Reading a nanobody interface on an Hpt domain-containing protein

The surface this nanobody covers is mostly helical, with acidic and polar side chains surrounding a histidine and a few leucines and methionines. It belongs to an Hpt domain-containing protein from Azotobacter beijerinckii. Every structure and binding verdict here comes from computation, not experiment.

Target: MDKDELNEILKIIRTKYIERLEEDQSSLEHLCSMLGDEPLHNEMIDDIRNIAHRLAGISGSLGFDGIQQAASILDKSTDTRSEGAIKSMNAILEHSKALVLEIKAARGSPDNQKISGLESSK

Starting nanobody: QVQLVESGGGLVRTGGSLRLSCAASGSISGSLAFKWYRQAPGLQREWIATIINKDIIRYASSVEGRFTGSRENEETVYLYLNNLEPEDTAVYYCEVRIASTGESYWGQGTQVTVSS

This is the structural model for those sequences.
Amino acid sequence: MDKDELNEILKIIRTKYIERLEEDQSSLEHLCSMLGDEPLHNEMIDDIRNIAHRLAGISGSLGFDGIQQAASILDKSTDTRSEGAIKSMNAILEHSKALVLEIKAARGSPDNQKISGLESSK
Amino acid sequence: QVQLVESGGGLVRTGGSLRLSCAASGSISGSLAFKWYRQAPGLQREWIATIINKDIIRYASSVEGRFTGSRENEETVYLYLNNLEPEDTAVYYCEVRIASTGESYWGQGTQVTVSS
Repeated sequence: MDKDELNEILKIIRTKYIERLEEDQSSLEHLCSMLGDEPLHNEMIDDIRNIAHRLAGISGSLGFDGIQQAASILDKSTDTRSEGAIKSMNAILEHSKALVLEIKAARGSPDNQKISGLESSK
Repeated sequence: QVQLVESGGGLVRTGGSLRLSCAASGSISGSLAFKWYRQAPGLQREWIATIINKDIIRYASSVEGRFTGSRENEETVYLYLNNLEPEDTAVYYCEVRIASTGESYWGQGTQVTVSS
């Protein structure tokens, strides 16, 4: 794979990532508002973790360090298998809010909303 | 002002299937999540499904495997009821929640009746 092919693949990945950020924000907001519904409590925590895990894995390589950092914290807060992870409702809600704020900041600027303090792609 | 219209209820025999729909309309100022409930005569209302988006759909254990939710678009969801039993007889309700405000709206319900 030459450099031009790699650059085009990365551009496609970044475009799909940005398109999905609106859905990720909405999903996180809904899941957080529903965490008090006991029949789905653990399943909704897993749903939150799946979003956080994906964003933690790719956001930094695409220049979204704020999202990467907030997603990594939330991923750990919702991971039942991580030693030392804090699994409290308040922590999950607070870390989810922080991730939503980073997503809103990235979506509010074409390339550097919250990022103006992060300088990812200027 | 959000309005919900449920439809698709009716009378079916045991083993039959129905498709319920819930359509939201009006002044919608944010992202919607949908929940399905049912209430049989003399019983408390039971949550049966939550549809947040195309990928995040959750079911109560009492209906998992038989009922399937789907999201048609931002304002419309379906609930496919399969292998229906007399115990599934109930009024089925849709609730919609707006993420940005936390406000919820309810439909008037659609009757499902499963005969022996």

Residues are numbered sequentially along each chain, not by an antibody scheme. Each variant is built from and compared with the working design, the best so far. Changes are always in the binder.

1. Binder I52 rests on target S27, H30 and L31, and N53 hydrogen-bonds to target E23 and S27. Binder I56 grazes target S27, L31 and D47, and R97 grazes target H30, S33 and M34. Can I52->K/N53->Y/I56->L/R97->L out-bind the starting design? No, it is predicted to fall far short, with no reliable placement. Lysine may suit the partly nonpolar site poorly, but four simultaneous changes obscure the cause.

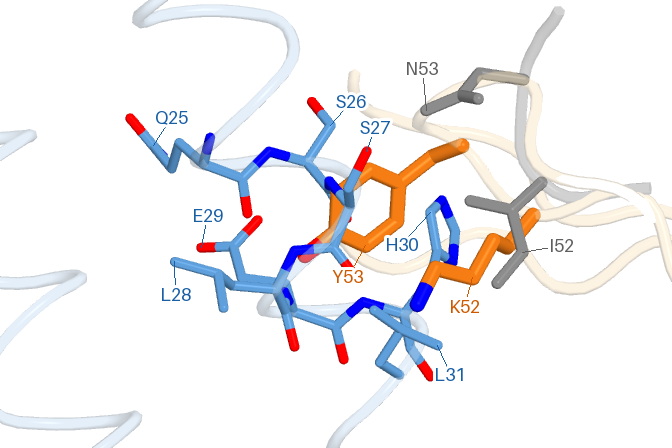
I52->K and N53->Y laid onto the earlier pose by target S27, H30 and L31, with old side chains gray, new ones orange and target residues blue. The close-ups each come from a single predicted structure, whose polar contacts are dashed; a bond that most other predictions lack is treated as absent in the text.

2. In CDR3, A99 lies against target H30. How would A99->N change engagement? It weakens predicted engagement, and the docking becomes uncertain. A larger, polar side chain probably fits badly where a methyl group sits.

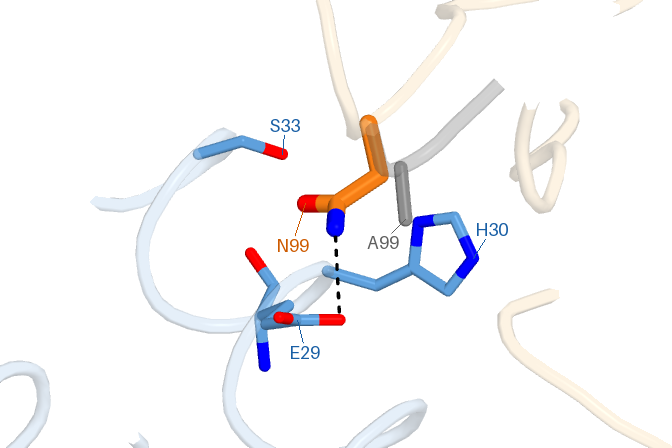
A99->N near target E29, H30 and S33.

3. In CDR1, K35 only brushes target M34. What is the binding consequence of K35->H? Predicted binding is enhanced, and the change is kept. H35 settles against M34, its compact ring plausibly a better partner for methionine than a flexible, charged lysine.

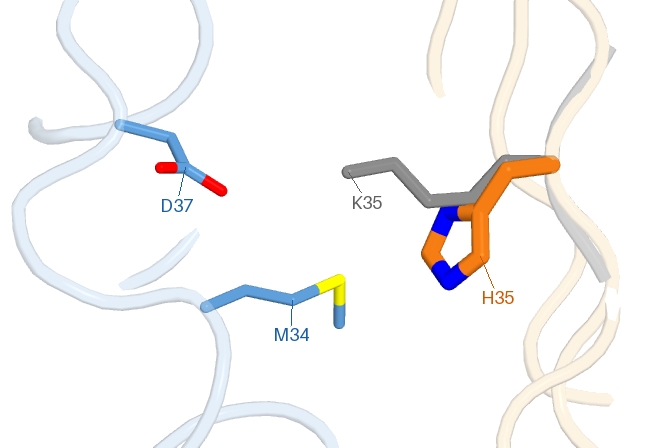
K35->H near target M34 and D37.

4. In CDR2, I56 now leans on target D47. Any binding penalty from I56->V? Yes, a penalty is predicted. Valine still reaches D47, but binder R58 loses contact with target M44, suggesting that the shorter side chain alters nearby packing.

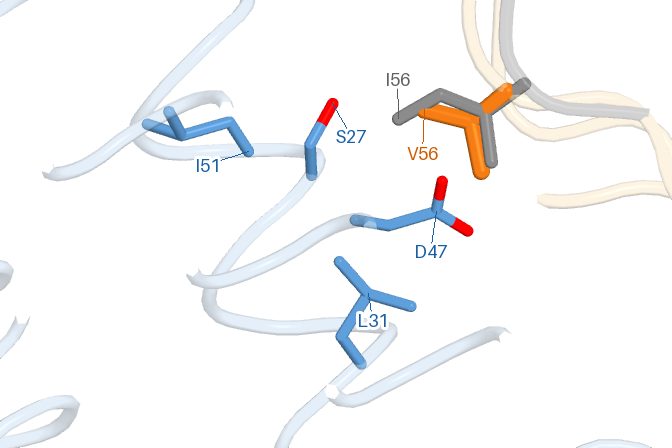
I56->V near target S27, L31, D47 and I51.

5. Binder A33 and A99 contact target H30, and D55 sits near the like-charged target E23. Binder R58 lies along target E43 and M44 and forms a salt bridge with D47. Can A33->F/D55->W/R58->E/A99->M beat the working design? No, it computes as far worse, and no dependable pose emerges. Crowding at H30 and an acid facing D47 are both plausible causes.

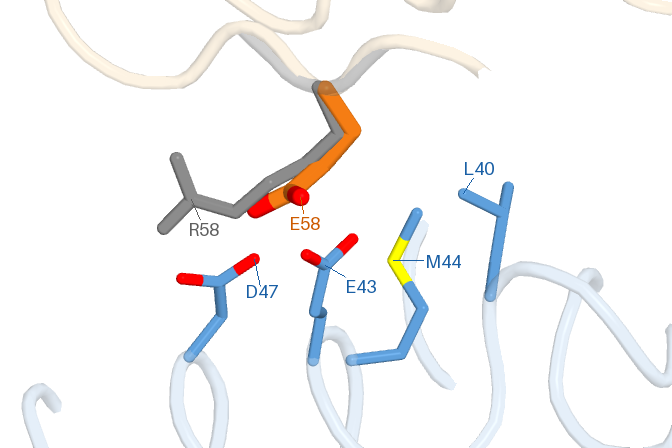
R58->E laid onto the earlier pose by target L40, E43, M44 and D47.

6. Binder D55 in CDR2 still faces target E23, acid against acid. How would D55->R affect engagement? It strengthens modelled engagement and joins the working design. R55 forms a salt bridge with E23 and packs against target R20 despite their shared charge. Replacing repulsion with attraction apparently outweighs both that proximity and the loss of binder N53's hydrogen bond to E23.

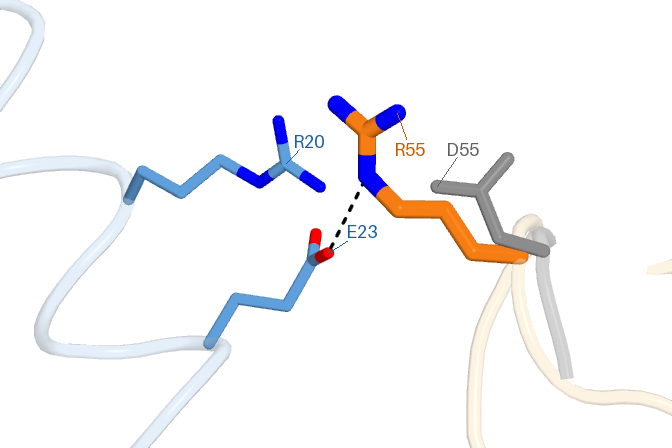
D55->R near target R20 and E23.

7. Binder S31 hydrogen-bonds to target S26, N53 does so to target S27, and R55 and R58 pair with target E23 and D47 respectively. What does S31->T/N53->V/R55->L/R58->Q mean for binding? Predicted binding is greatly reduced, with no trustworthy arrangement. Removing two positive charges and a hydrogen-bonding amide likely costs too much on this acidic face.

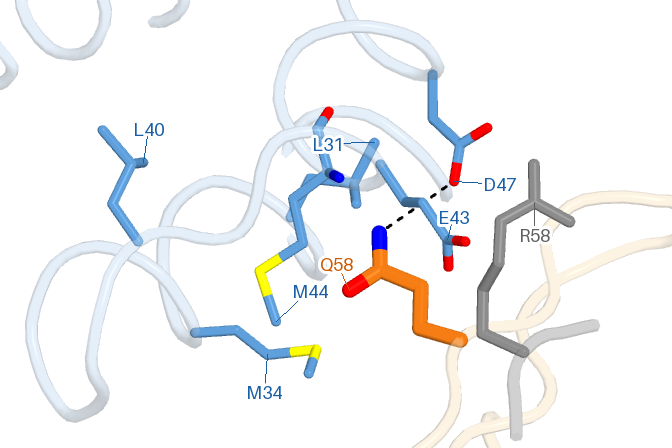
R58->Q near target L40, E43, M44 and D47.

8. In CDR3, I98 hardly reaches target H30. Any penalty from I98->T? None is predicted, and no bonus either, so the working design stands. Threonine is equally peripheral, which may explain the tie, although binder S31 gains a hydrogen bond to H30 and R55 now packs against target E23.

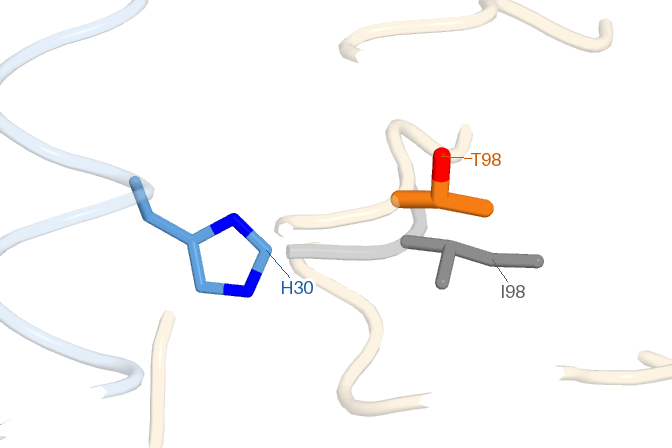
I98->T near target H30.

9. Binder I56 rests against target D47. Can I56->F out-bind the working design? No, it falls short in the prediction. The ring adds contact with target L31, and binder S31 gains hydrogen bonds to target H30, but R58 comes away from target E43. As with valine, the cost may lie in disturbing R58.

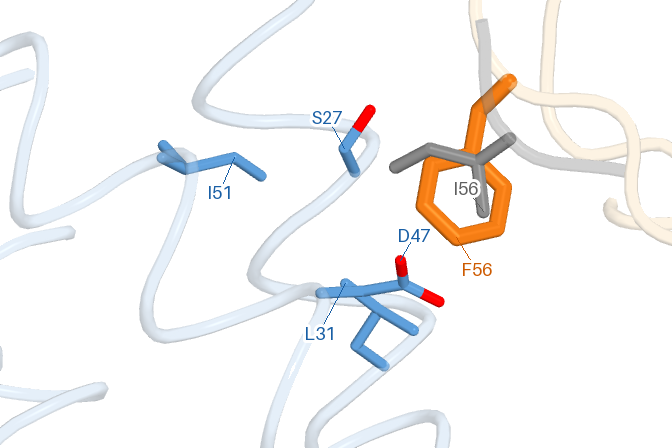
I56->F near target S27, L31, D47 and I51.

10. Binder H35 meets target M34 and R55 pairs with target E23, while K54 and S104 make no lasting contact. How would H35->K/K54->P/R55->D/S104->T change engagement? It sharply weakens predicted engagement. K35 keeps the M34 contact and adds a salt bridge to target D37, but D55 again confronts E23; P54 and T104 stay clear. Undoing both earlier gains is the likely explanation.

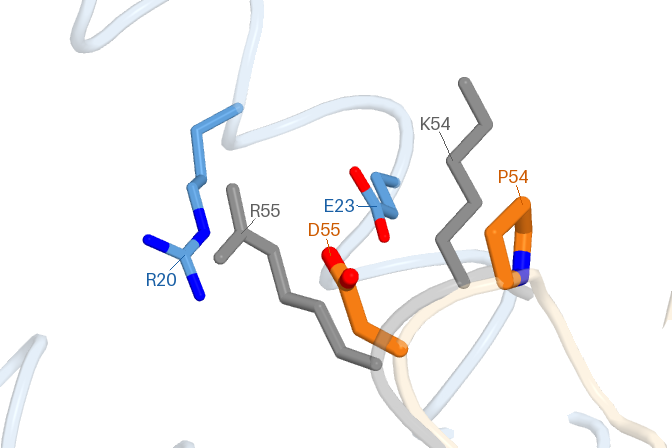
R55->D and K54->P, shown with target R20 and E23.

11. Binder S31 hydrogen-bonds to target S26, I98 skims target H30, and K54 and Y59 have no consistent partner. What follows from S31->D/K54->P/Y59->F/I98->T? Computed binding is enhanced, and all four changes carry forward. D31 hydrogen-bonds to S26 and H30 and packs against H30, though it nears the like-charged target E29. P54 stays clear, T98 remains marginal and F59 grazes target E43. Elsewhere, binder W47 reaches target M44, R58 adds a salt bridge to E43, and R97 hydrogen-bonds to the target's S33 backbone. D31 is a plausible contributor, but no variant isolates it.

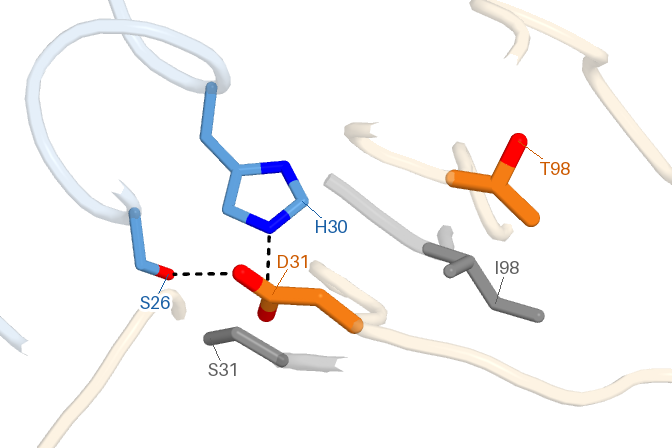
S31->D and I98->T near target S26 and H30.

12. Binder L32 and F59 lightly touch target H30 and E43 respectively, R58 pairs with target E43 and D47, and A99 contacts target E29 and H30. Any penalty from L32->W/R58->E/F59->L/A99->G? Yes, a large predicted one, and the binder's position becomes uncertain. Glutamate facing two acids is a likely culprit, though the other changes may contribute.

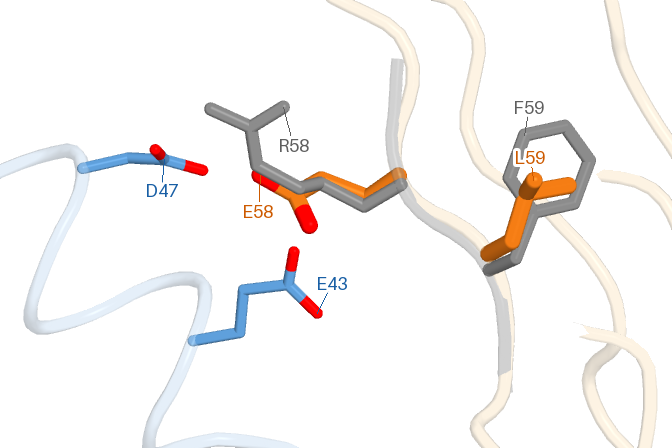
R58->E and F59->L laid onto the earlier pose by target E43 and D47.

13. Binder A33 sits on target H30, and T50 on target M44. Binder R55 and R97 form salt bridges with target E23 and D37 respectively, and R97 also holds target S33. Can A33->V/T50->R/R55->E/R97->V outdo the working design? No, it is predicted to trail badly and finds no convincing pose. Giving up both salt bridges while enlarging two small contact residues could account for this.

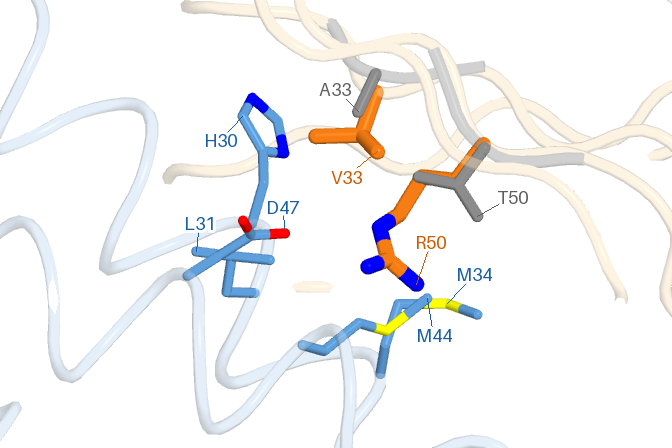
T50->R and A33->V laid onto the earlier pose by target H30, M34, M44 and D47.

14. Binder A33 contacts target H30, R55 engages target R20 and E23, I56 meets target D47, and F59 brushes target E43. How would A33->S/R55->Y/I56->L/F59->L alter engagement? It greatly weakens modelled engagement. S33 adds a hydrogen bond to H30 and L56 reaches target L31, while L59 loses contact. Y55 lies against R20 and E23 but cannot form a salt bridge, and binder R58 loses its bridge to E43. The lost charge pairs probably outweigh the additions.

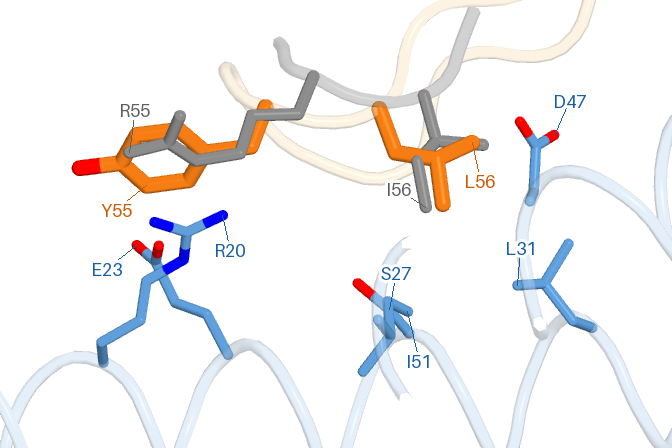
I56->L and R55->Y near target R20, E23, L31 and D47.

15. Binder H35 rests on target M34, N53 on target E23 with a hydrogen bond to S27, I56 on target D47, and A99 on target E29 and H30. What does H35->A/N53->M/I56->F/A99->E do to binding? Predicted binding is much reduced, and the pose is unresolved. I56->F already loses ground alone, and glutamate beside target E29 may add repulsion.

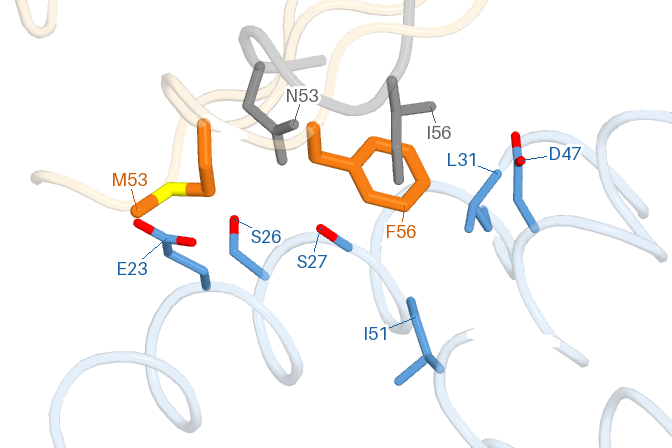
I56->F and N53->M near target E23, S27, L31 and D47.

16. Binder R55 lies against target R20 and E23, forming a salt bridge with the latter. Any penalty from R55->Y alone? Yes, a large one is predicted. Tyrosine touches E23 without pairing charges. Binder R58 also loses its bridge to target E43, while D31 and R97 stop packing against target H30 and S33. The positive charge seems to steady the wider interface, and its loss could explain much of variant 14's result.

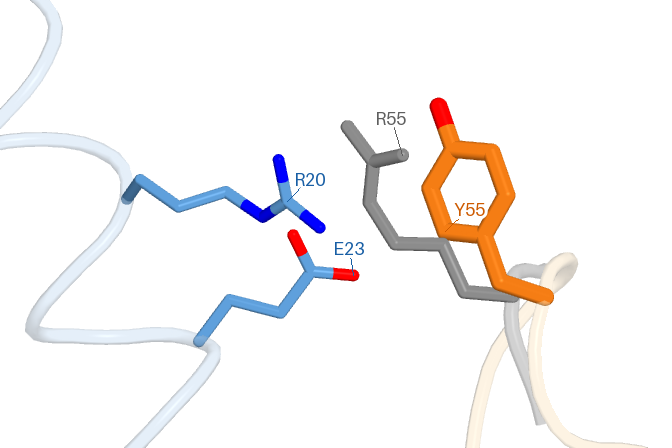
R55->Y near target R20 and E23.

The best design overall is variant 11, carrying S31->D/K35->H/K54->P/D55->R/Y59->F/I98->T. It is predicted to bind far better than the start, with moderate confidence in the modelled interface.

Final nanobody: QVQLVESGGGLVRTGGSLRLSCAASGSISGDLAFHWYRQAPGLQREWIATIINPRIIRFASSVEGRFTGSRENEETVYLYLNNLEPEDTAVYYCEVRTASTGESYWGQGTQVTVSS

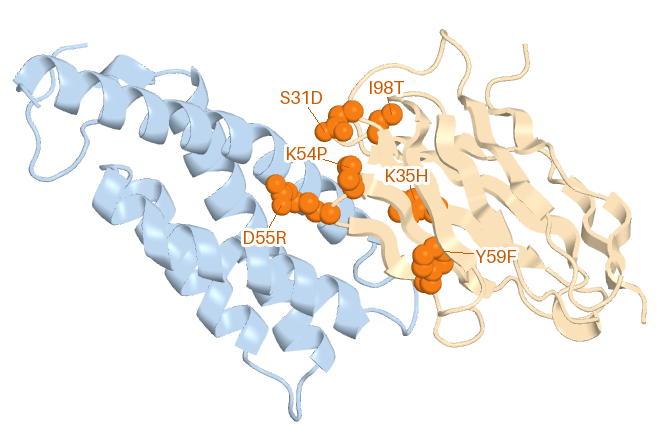
The final complex, with the target pale blue, the binder pale orange and side chains that differ from the start as orange spheres.

The predictions favor positive charges facing this target's acids. Arginine at binder position 55, opposite target E23, has the clearest support. Binder R58 pairs with target E43 and D47, and R97 with target D37, though neither is tested alone.

Between these charges, the predictions favor a close fit: histidine at binder position 35 against target M34, isoleucine rather than valine or phenylalanine at 56, and alanine rather than asparagine at 99. The best model also places binder A33 and I52 against target H30, binder W47 and T50 against target M44, and polar D31 and N53 within hydrogen-bonding reach of target S26 and S27. What to avoid, by these predictions, is an acid or tyrosine at 55, probably an acid at 58 or extra bulk beside target H30, and trading a salt bridge for more packing.